The target is a bacterial type II toxin-antitoxin mRNA interferase toxin of the RelE/StbE family: MLKLSYTSQFKRDYKRYEHNKTVVDALQEALNKLITEIPLPAKYKDHQLKGNLNNCRECHLTPDVLLLYRIQDEVLILVRIGTHSNLFN

The starting design is a 91-residue minibinder: MEEVEELLDDLLIFPEIYGYFASKAKGDEEVARIAEALVDNLYDFVKEEGYSKEVFEEAAEELLEEVKDRSPFFVGFVRTVSAKVLERLSQ

This is the structural model for those sequences.
Amino acid sequence: MLKLSYTSQFKRDYKRYEHNKTVVDALQEALNKLITEIPLPAKYKDHQLKGNLNNCRECHLTPDVLLLYRIQDEVLILVRIGTHSNLFN
Amino acid sequence: MEEVEELLDDLLIFPEIYGYFASKAKGDEEVARIAEALVDNLYDFVKEEGYSKEVFEEAAEELLEEVKDRSPFFVGFVRTVSAKVLERLSQ
Repeated sequence: MLKLSYTSQFKRDYKRYEHNKTVVDALQEALNKLITEIPLPAKYKDHQLKGNLNNCRECHLTPDVLLLYRIQDEVLILVRIGTHSNLFN
Repeated sequence: MEEVEELLDDLLIFPEIYGYFASKAKGDEEVARIAEALVDNLYDFVKEEGYSKEVFEEAAEELLEEVKDRSPFFVGFVRTVSAKVLERLSQ
């Protein structure tokens, strides 16, 4: 089981979604698999990001809400959560 | 902003995630392993961030009040973890 960590930006992002049951349920399912190193189901469209974020992965918690994360030194690091627009614009 | 409020935000995130894992566990041994992982993670976090035992104790009391209406399993999980972290901080 990986150790869980998150960035300050993730903590701020998460407050936007903490009362959204659909997003929270998807996040919890995704984290359960990631922390135990089980591959995410195809519906999450999990993939590595390119460019200066190539140490990060992205998955779709819902059609609109993304989780950005990385795994480093046995730590699962939650980097950001939000819409594509919020994260990349 | 008070240290207690800042720590409480973190105490709401970690137990929510680990408590979900524990609710899906296959038996008491796996639940205990998940609880111990959270105890280790929270202890390290508190030490790394420099929170005092007194700040942690107050934030944990507020956390228990915040989650008092959740399932008995979740409340018990949070109470057990909080007590174990406090115990380690007291050593």

The site combines a hydrophobic patch (target Leu4, Tyr6, Tyr14, Leu31 and Ile35) with polar Gln28 and Asn32 and positively charged Lys3, Lys11 and Lys15. The binder's first helix lays Ile13, Phe14, Ile17, Tyr18 and Phe21 across the patch, while its Asp9 and Asp10 pair with target Lys15 and Lys11. Its second helix adds Asn41 and Asp44 beside the target's N-terminal strand. All structures and binding effects here are computed, not measured. Each trial is compared with the parent, the best design so far.

## Trial 1: p.Phe21Tyr

In the presence of p.Phe21Tyr, predicted binding appears unaffected. Phe21, in the binder's first helix, rests against target Leu31, Asn32 and Ile35. With the added hydroxyl, the ring keeps Asn32 but trades the other two for target Met1 and Thr36. The exchange seems even, and the parent stays.

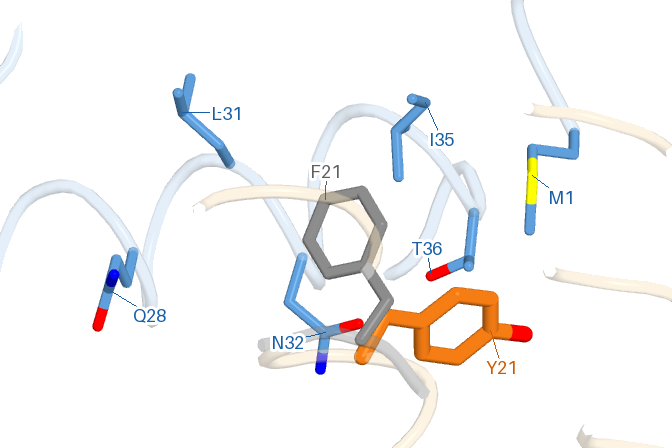
Binder p.Phe21Tyr near target Met1, Leu31, Asn32, Ile35 and Thr36, with the old side chain gray, the new one orange and target residues blue. Each close-up shows one of several predicted models, with close polar atoms joined by dashes; the description keeps to bonds found in a majority of the models.

## Trial 2: p.Phe21Gln

For the p.Phe21Gln variant, the predicted verdict is an equivalent binder. Glutamine keeps only the contact with target Asn32. Losing Leu31 and Ile35 costs little, which suggests the phenyl ring gains little from them. The change is not kept.

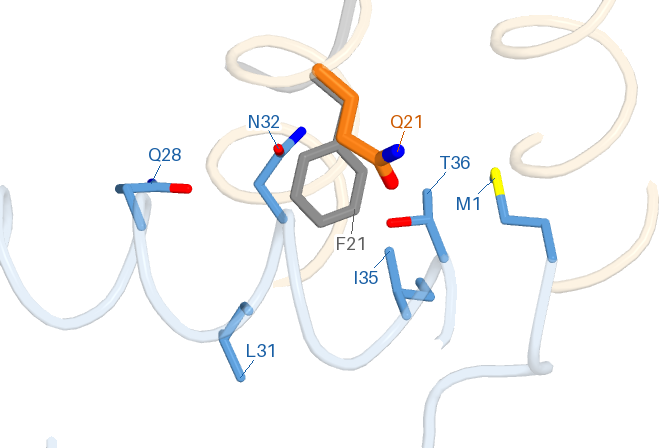
Binder p.Phe21Gln with target Leu31, Asn32 and Ile35.

## Trial 3: p.Ile34Leu

With p.Ile34Leu, binding drops, per model. Ile34, in the binder's second helix, only grazes target Met1, and the leucine variant cannot be placed reliably on the target. Moving the side chain's branch might disturb the binder's own packing, but the contacts don't explain the loss. Ile34 stays.

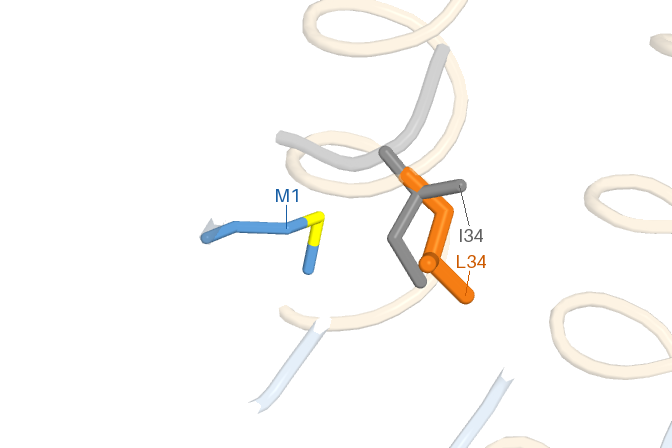
Binder p.Ile34Leu beside target Met1.

## Trial 4: p.Glu16Leu

In the presence of p.Glu16Leu, predicted binding appears greatly enhanced. Glu16, in the binder's first helix, hardly reaches target Tyr14 and Gln28. Leucine settles against target Val24 and Gln28, with a backbone hydrogen bond to the latter. Elsewhere, binder Glu6 gains a salt bridge to target Lys11, and binder Tyr20 reaches target Glu29 and Asn32.

A nonpolar side chain can cover valine and the methylenes of glutamine without the cost of stripping water from a charge, which may help the whole helix seat better. This variant becomes the parent.

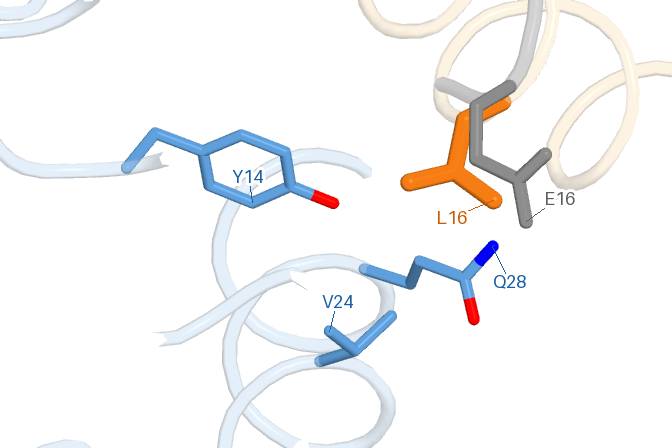
Binder p.Glu16Leu with target Tyr14, Val24 and Gln28.

## Trial 5: p.Asp10Ala

For p.Asp10Ala, the computed verdict is a severely impaired binder. Binder Asp10 hydrogen-bonds to target Tyr6 and lies against Lys11, forming a salt bridge. Alanine's methyl group can supply neither polar interaction, a likely reason that no dependable bound arrangement emerges. The parent keeps Asp10.

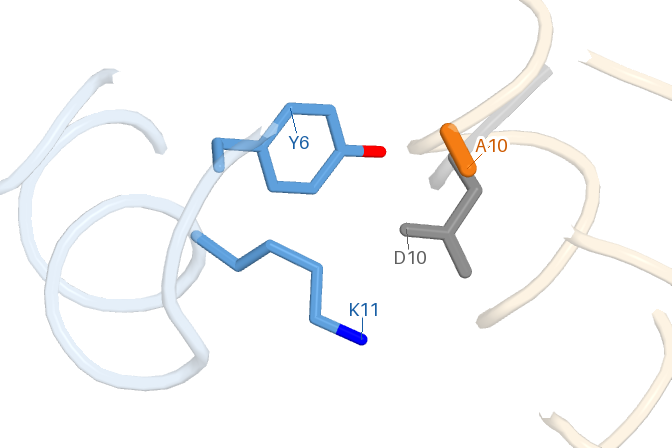
Binder p.Asp10Ala with target Tyr6 and Lys11.

## Trial 6: p.Asp44Lys

With p.Asp44Lys, modelled binding drops sharply. Asp44, in the binder's second helix, forms a salt bridge with target Lys3. Reversing the charge presumably turns attraction into repulsion, although the variant's complex is too uncertain to inspect. The change is discarded.

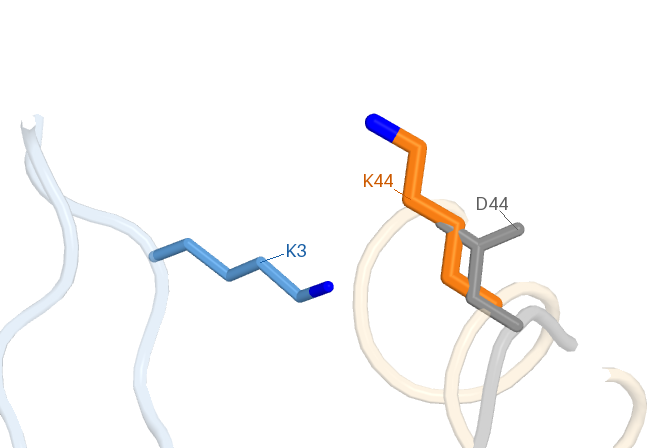
Binder p.Asp44Lys beside target Lys3.

## Trial 7: p.Phe21Ile

In the presence of p.Phe21Ile, predicted binding appears enhanced. Isoleucine retains target Asn32 and Ile35 and gives up Leu31, so added contacts are not the explanation. Since tyrosine and glutamine only match phenylalanine, a compact, nonpolar side chain may fit best beside Ile35, though those trials use an earlier parent. Ile21 is carried forward.

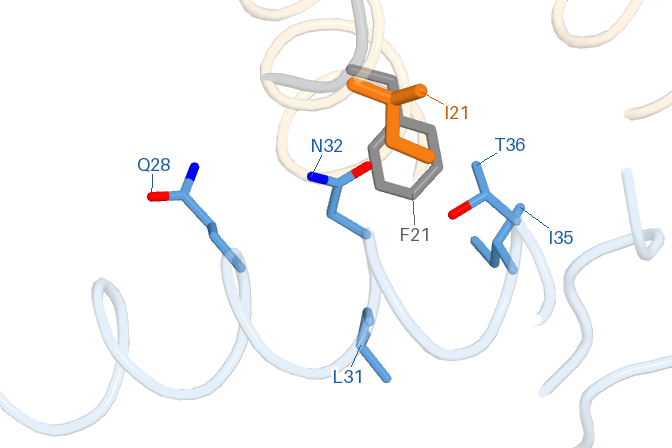
Binder p.Phe21Ile with target Leu31, Asn32 and Ile35.

## Trial 8: p.Val67Ile

The p.Val67Ile variant is predicted to be an equivalent binder. Position 67 is in the binder's third helix, where neither residue makes lasting contact with the target. The extra carbon seems tolerated, and the parent is unchanged.

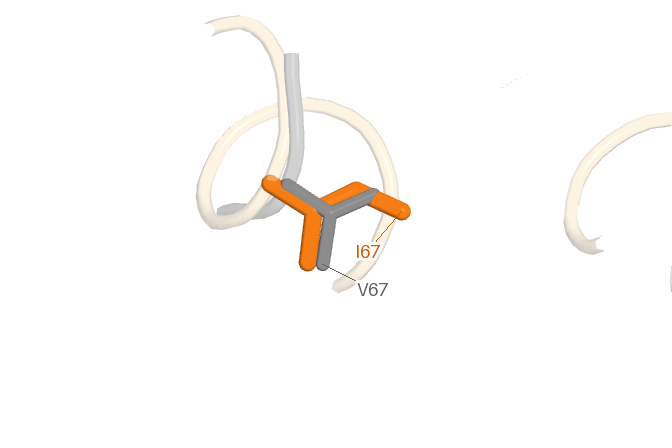
Binder p.Val67Ile, with no target residue close enough to draw.

## Trial 9: p.Phe74Tyr

With p.Phe74Tyr, binding rises, per model. Neither ring at this position in the binder's fourth helix touches the target consistently, so the contacts offer no explanation. An effect of the hydroxyl on the binder's own fold is possible, but speculative. Tyr74 joins the parent.

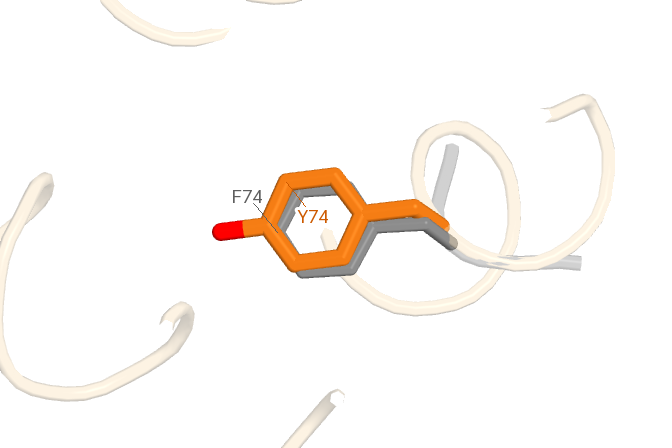
Binder p.Phe74Tyr, with no target residue within drawing range.

## Trial 10: p.Leu16Glu

In the presence of p.Leu16Glu, predicted binding appears greatly diminished. The restored glutamate hydrogen-bonds to target Gln28 but loses leucine's snug fit against Val24 and Gln28, and binder Ile17 also loses touch with Gln28. This reversal supports the idea that nonpolar coverage matters here. Leu16 stays.

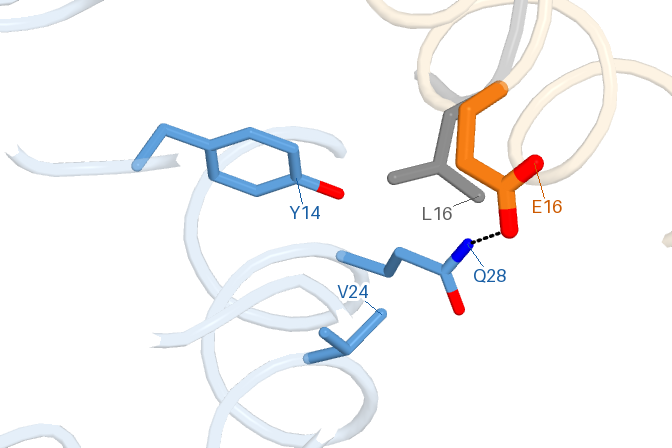
Binder p.Leu16Glu with target Tyr14, Val24 and Gln28.

## Trial 11: p.Asp10Tyr

For p.Asp10Tyr, the predicted verdict is a much weaker binder. No trustworthy complex is obtained. Tyrosine can form hydrogen bonds, but it is bulky and neutral, so it probably cannot reproduce aspartate's joint hold on target Tyr6 and Lys11. The parent stands.

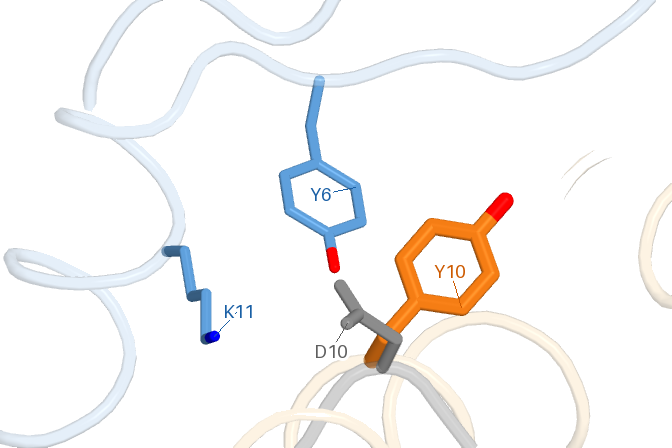
Binder p.Asp10Tyr with target Tyr6 and Lys11.

## Trial 12: p.Ile17His

With p.Ile17His, computed binding falls steeply. Binder Ile17 sits among target Leu4, Gln28 and Leu31, whereas histidine meets Leu4, Leu27 and Leu31. Binder Leu16 loses its backbone hydrogen bond to target Gln28, and binder Tyr18 loses target Met1. Burying a polar ring among leucines is probably costly and seems to unsettle the neighbors. Ile17 is retained.

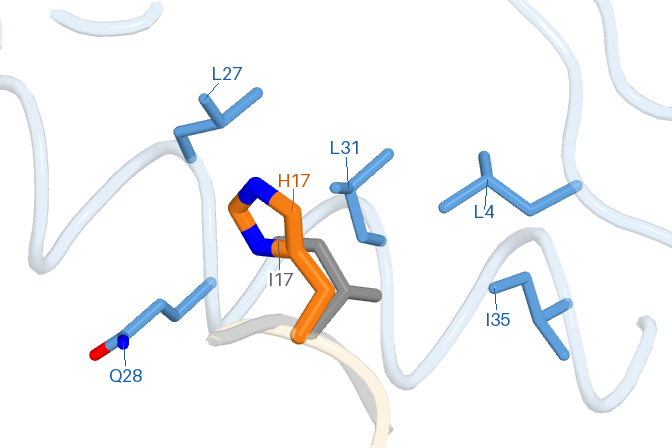
Binder p.Ile17His with target Leu4, Leu27, Gln28 and Leu31.

## Trial 13: p.Leu16His

In the presence of p.Leu16His, modelled binding appears strongly diminished. Histidine preserves leucine's contacts with target Val24 and Gln28 and even adds a hydrogen bond to Gln28, while binder Asp9 gains packing against target Lys15. However, binder Ile17 and Tyr18 lose target Gln28 and Met1, respectively. As with glutamate, a side-chain hydrogen bond apparently cannot make up for leucine's shape and nonpolar surface. The parent keeps Leu16.

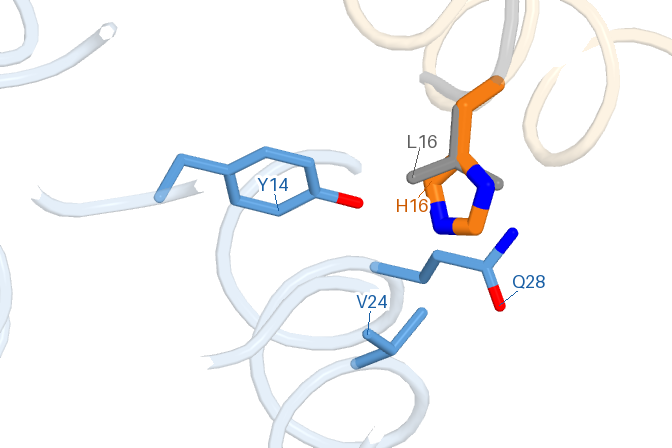
Binder p.Leu16His with target Tyr14, Val24 and Gln28.

## Trial 14: p.Pro15Asn

For p.Pro15Asn, the computed verdict is an improved binder. Neither residue engages the target steadily, and binder Asp9 stops touching target Lys11, so the contacts don't account for the gain. Proline lacks the backbone NH used in helical hydrogen bonding, and replacing it may relieve strain in the first helix, which carries most of the interface. Asn15 is carried forward.

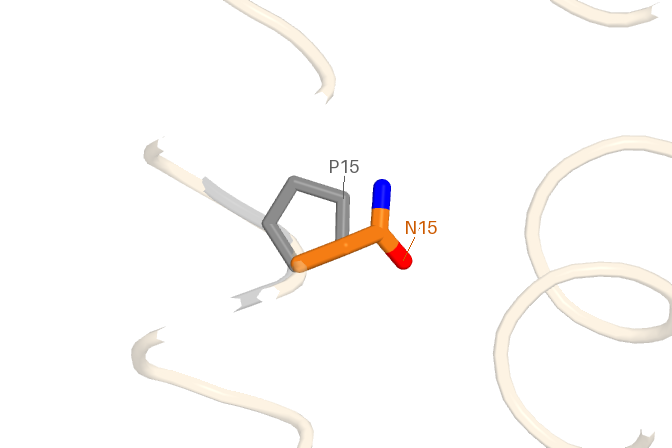
Binder p.Pro15Asn, with no target residue near enough to show.

## Trial 15: p.Phe14Tyr

With p.Phe14Tyr, binding holds steady, per model. Either ring at binder position 14 lies against target Leu4 and Tyr6, and tyrosine adds a hydrogen bond to the Leu4 backbone. That bond may only repay the cost of taking the hydroxyl out of water. Phe14 stays.

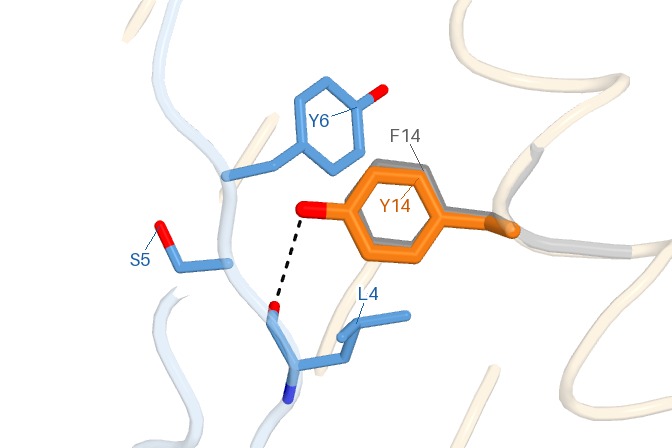
Binder p.Phe14Tyr with target Leu4, Ser5 and Tyr6.

## Trial 16: p.Tyr18Phe

In the presence of p.Tyr18Phe, predicted binding appears essentially unchanged. Binder Tyr18 contacts target Met1 and Leu4 and hydrogen-bonds to the Leu4 backbone. Phenylalanine loses the bond, keeps both neighbors and adds target Ile35, plausibly an even trade. The parent keeps Tyr18.

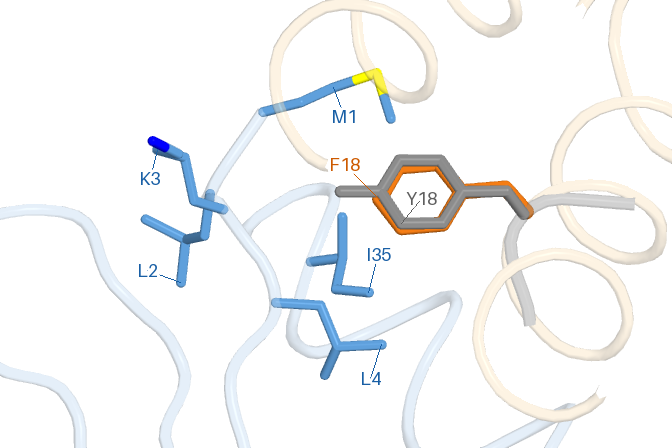
Binder p.Tyr18Phe with target Met1, Leu4 and Ile35.

## Trial 17: p.Asn41Leu

For p.Asn41Leu, the predicted verdict is an equivalent binder. Asn41, in the binder's second helix, leans on target Lys3 and hydrogen-bonds to the Leu4 backbone. Leucine replaces both interactions with nonpolar contact to Leu4, which seems to compensate. The change is not kept.

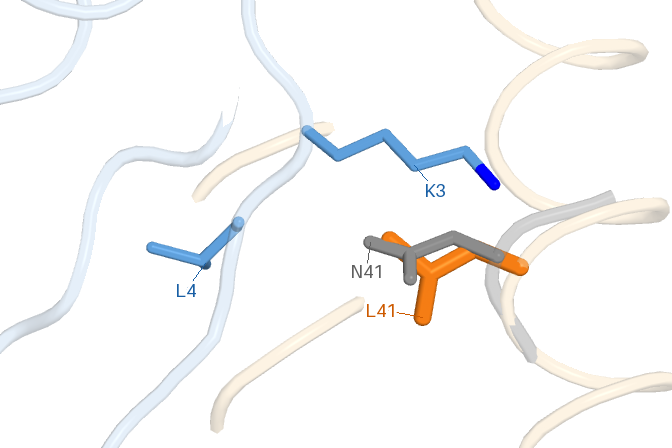
Binder p.Asn41Leu with target Lys3 and Leu4.

## Trial 18: p.Asp10Leu

With p.Asp10Leu, modelled binding drops heavily. Leucine still touches target Tyr6 and Lys11, but without the hydrogen bond or salt bridge. The effects spread: binder Glu6 loses its backbone hydrogen bond to target Lys11, binder Leu16 and Ile17 lose target Val24 and Leu4, respectively, and binder Asp9 comes near the like-charged target Glu18. New contacts from binder Ile17 and Tyr18 to target Ile35 do not rescue the variant.

Alanine, tyrosine and leucine differ widely in size yet all fare badly, pointing to the missing carboxylate. Asp10 stays.

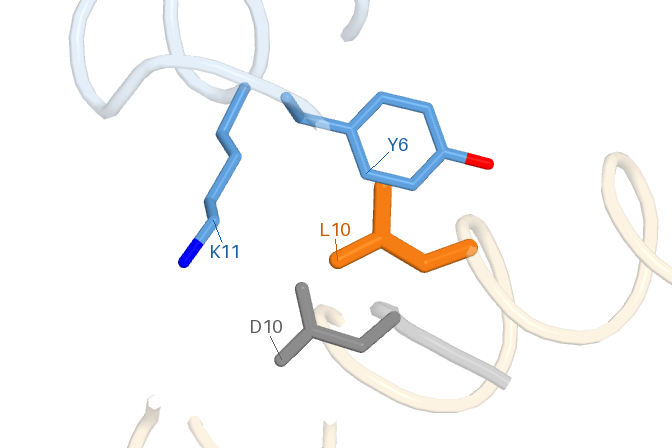
Binder p.Asp10Leu with target Tyr6 and Lys11.

## Trial 19: p.Asp9Glu

In the presence of p.Asp9Glu, predicted binding appears unaffected. Binder Asp9 forms a salt bridge with target Lys15. The longer glutamate keeps it and also lies against Lys11, forming another. The extra bridge may add little because binder Glu6 and Asp10 already pair with that lysine. The parent keeps Asp9.

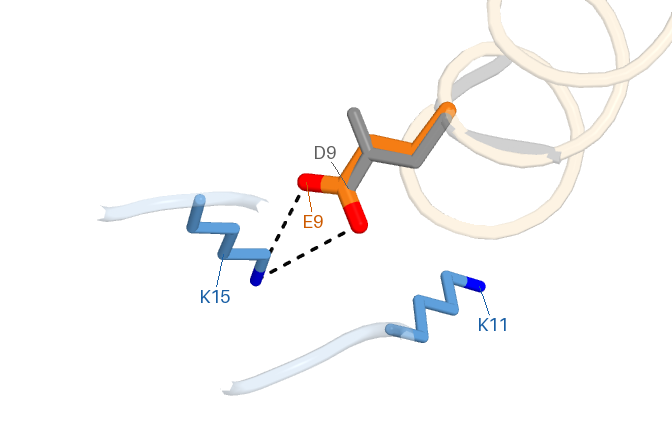
Binder p.Asp9Glu with target Lys11 and Lys15.

## The resulting design

The best design carries p.Pro15Asn, p.Glu16Leu, p.Phe21Ile and p.Phe74Tyr. It is predicted to bind far better than the starting design, with a confidently modelled interface.

Its sequence is: MEEVEELLDDLLIFNLIYGYIASKAKGDEEVARIAEALVDNLYDFVKEEGYSKEVFEEAAEELLEEVKDRSPFYVGFVRTVSAKVLERLSQ

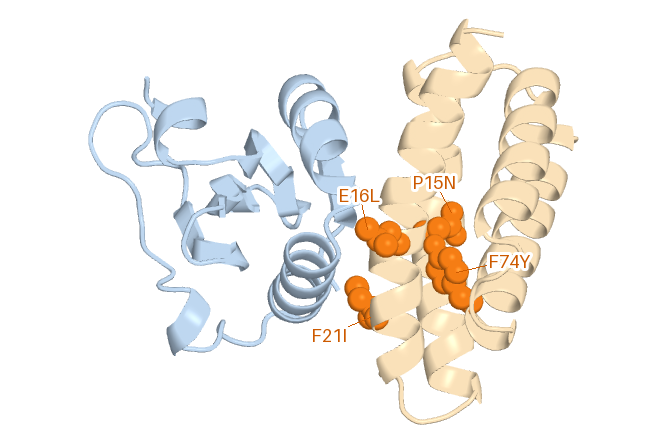
The whole final complex, with the target pale blue, the binder pale orange and side chains that differ from the start as orange spheres.

## What this target wants

The predictions favor a helix with an aliphatic center and precisely placed acids. Binder Leu16 covers target Val24 and Gln28, binder Ile17 sits against target Leu4 and Leu31, and binder Ile21 meets target Asn32 and Ile35. Binder Asp10 anchors target Tyr6 and Lys11, while Asp44 on the second helix pairs with target Lys3. Binder Glu6, Ile13 and Tyr20 also make contacts, but their alternatives are untested.

Other binder positions look more forgiving when changed singly: 14 and 18 accept phenylalanine or tyrosine, 9 accepts either acid, and 41 accepts asparagine or leucine. Away from the contacts, the predictions prefer Asn15 to proline and Tyr74 to phenylalanine, for uncertain reasons.

They argue against removing the carboxylate at binder position 10, reversing the charge at 44, putting glutamate or histidine at 16 or histidine at 17, and swapping Ile34 for leucine. An added hydrogen bond or salt bridge is no guarantee of better predicted binding, which favors a close nonpolar fit with the existing acidic anchors intact.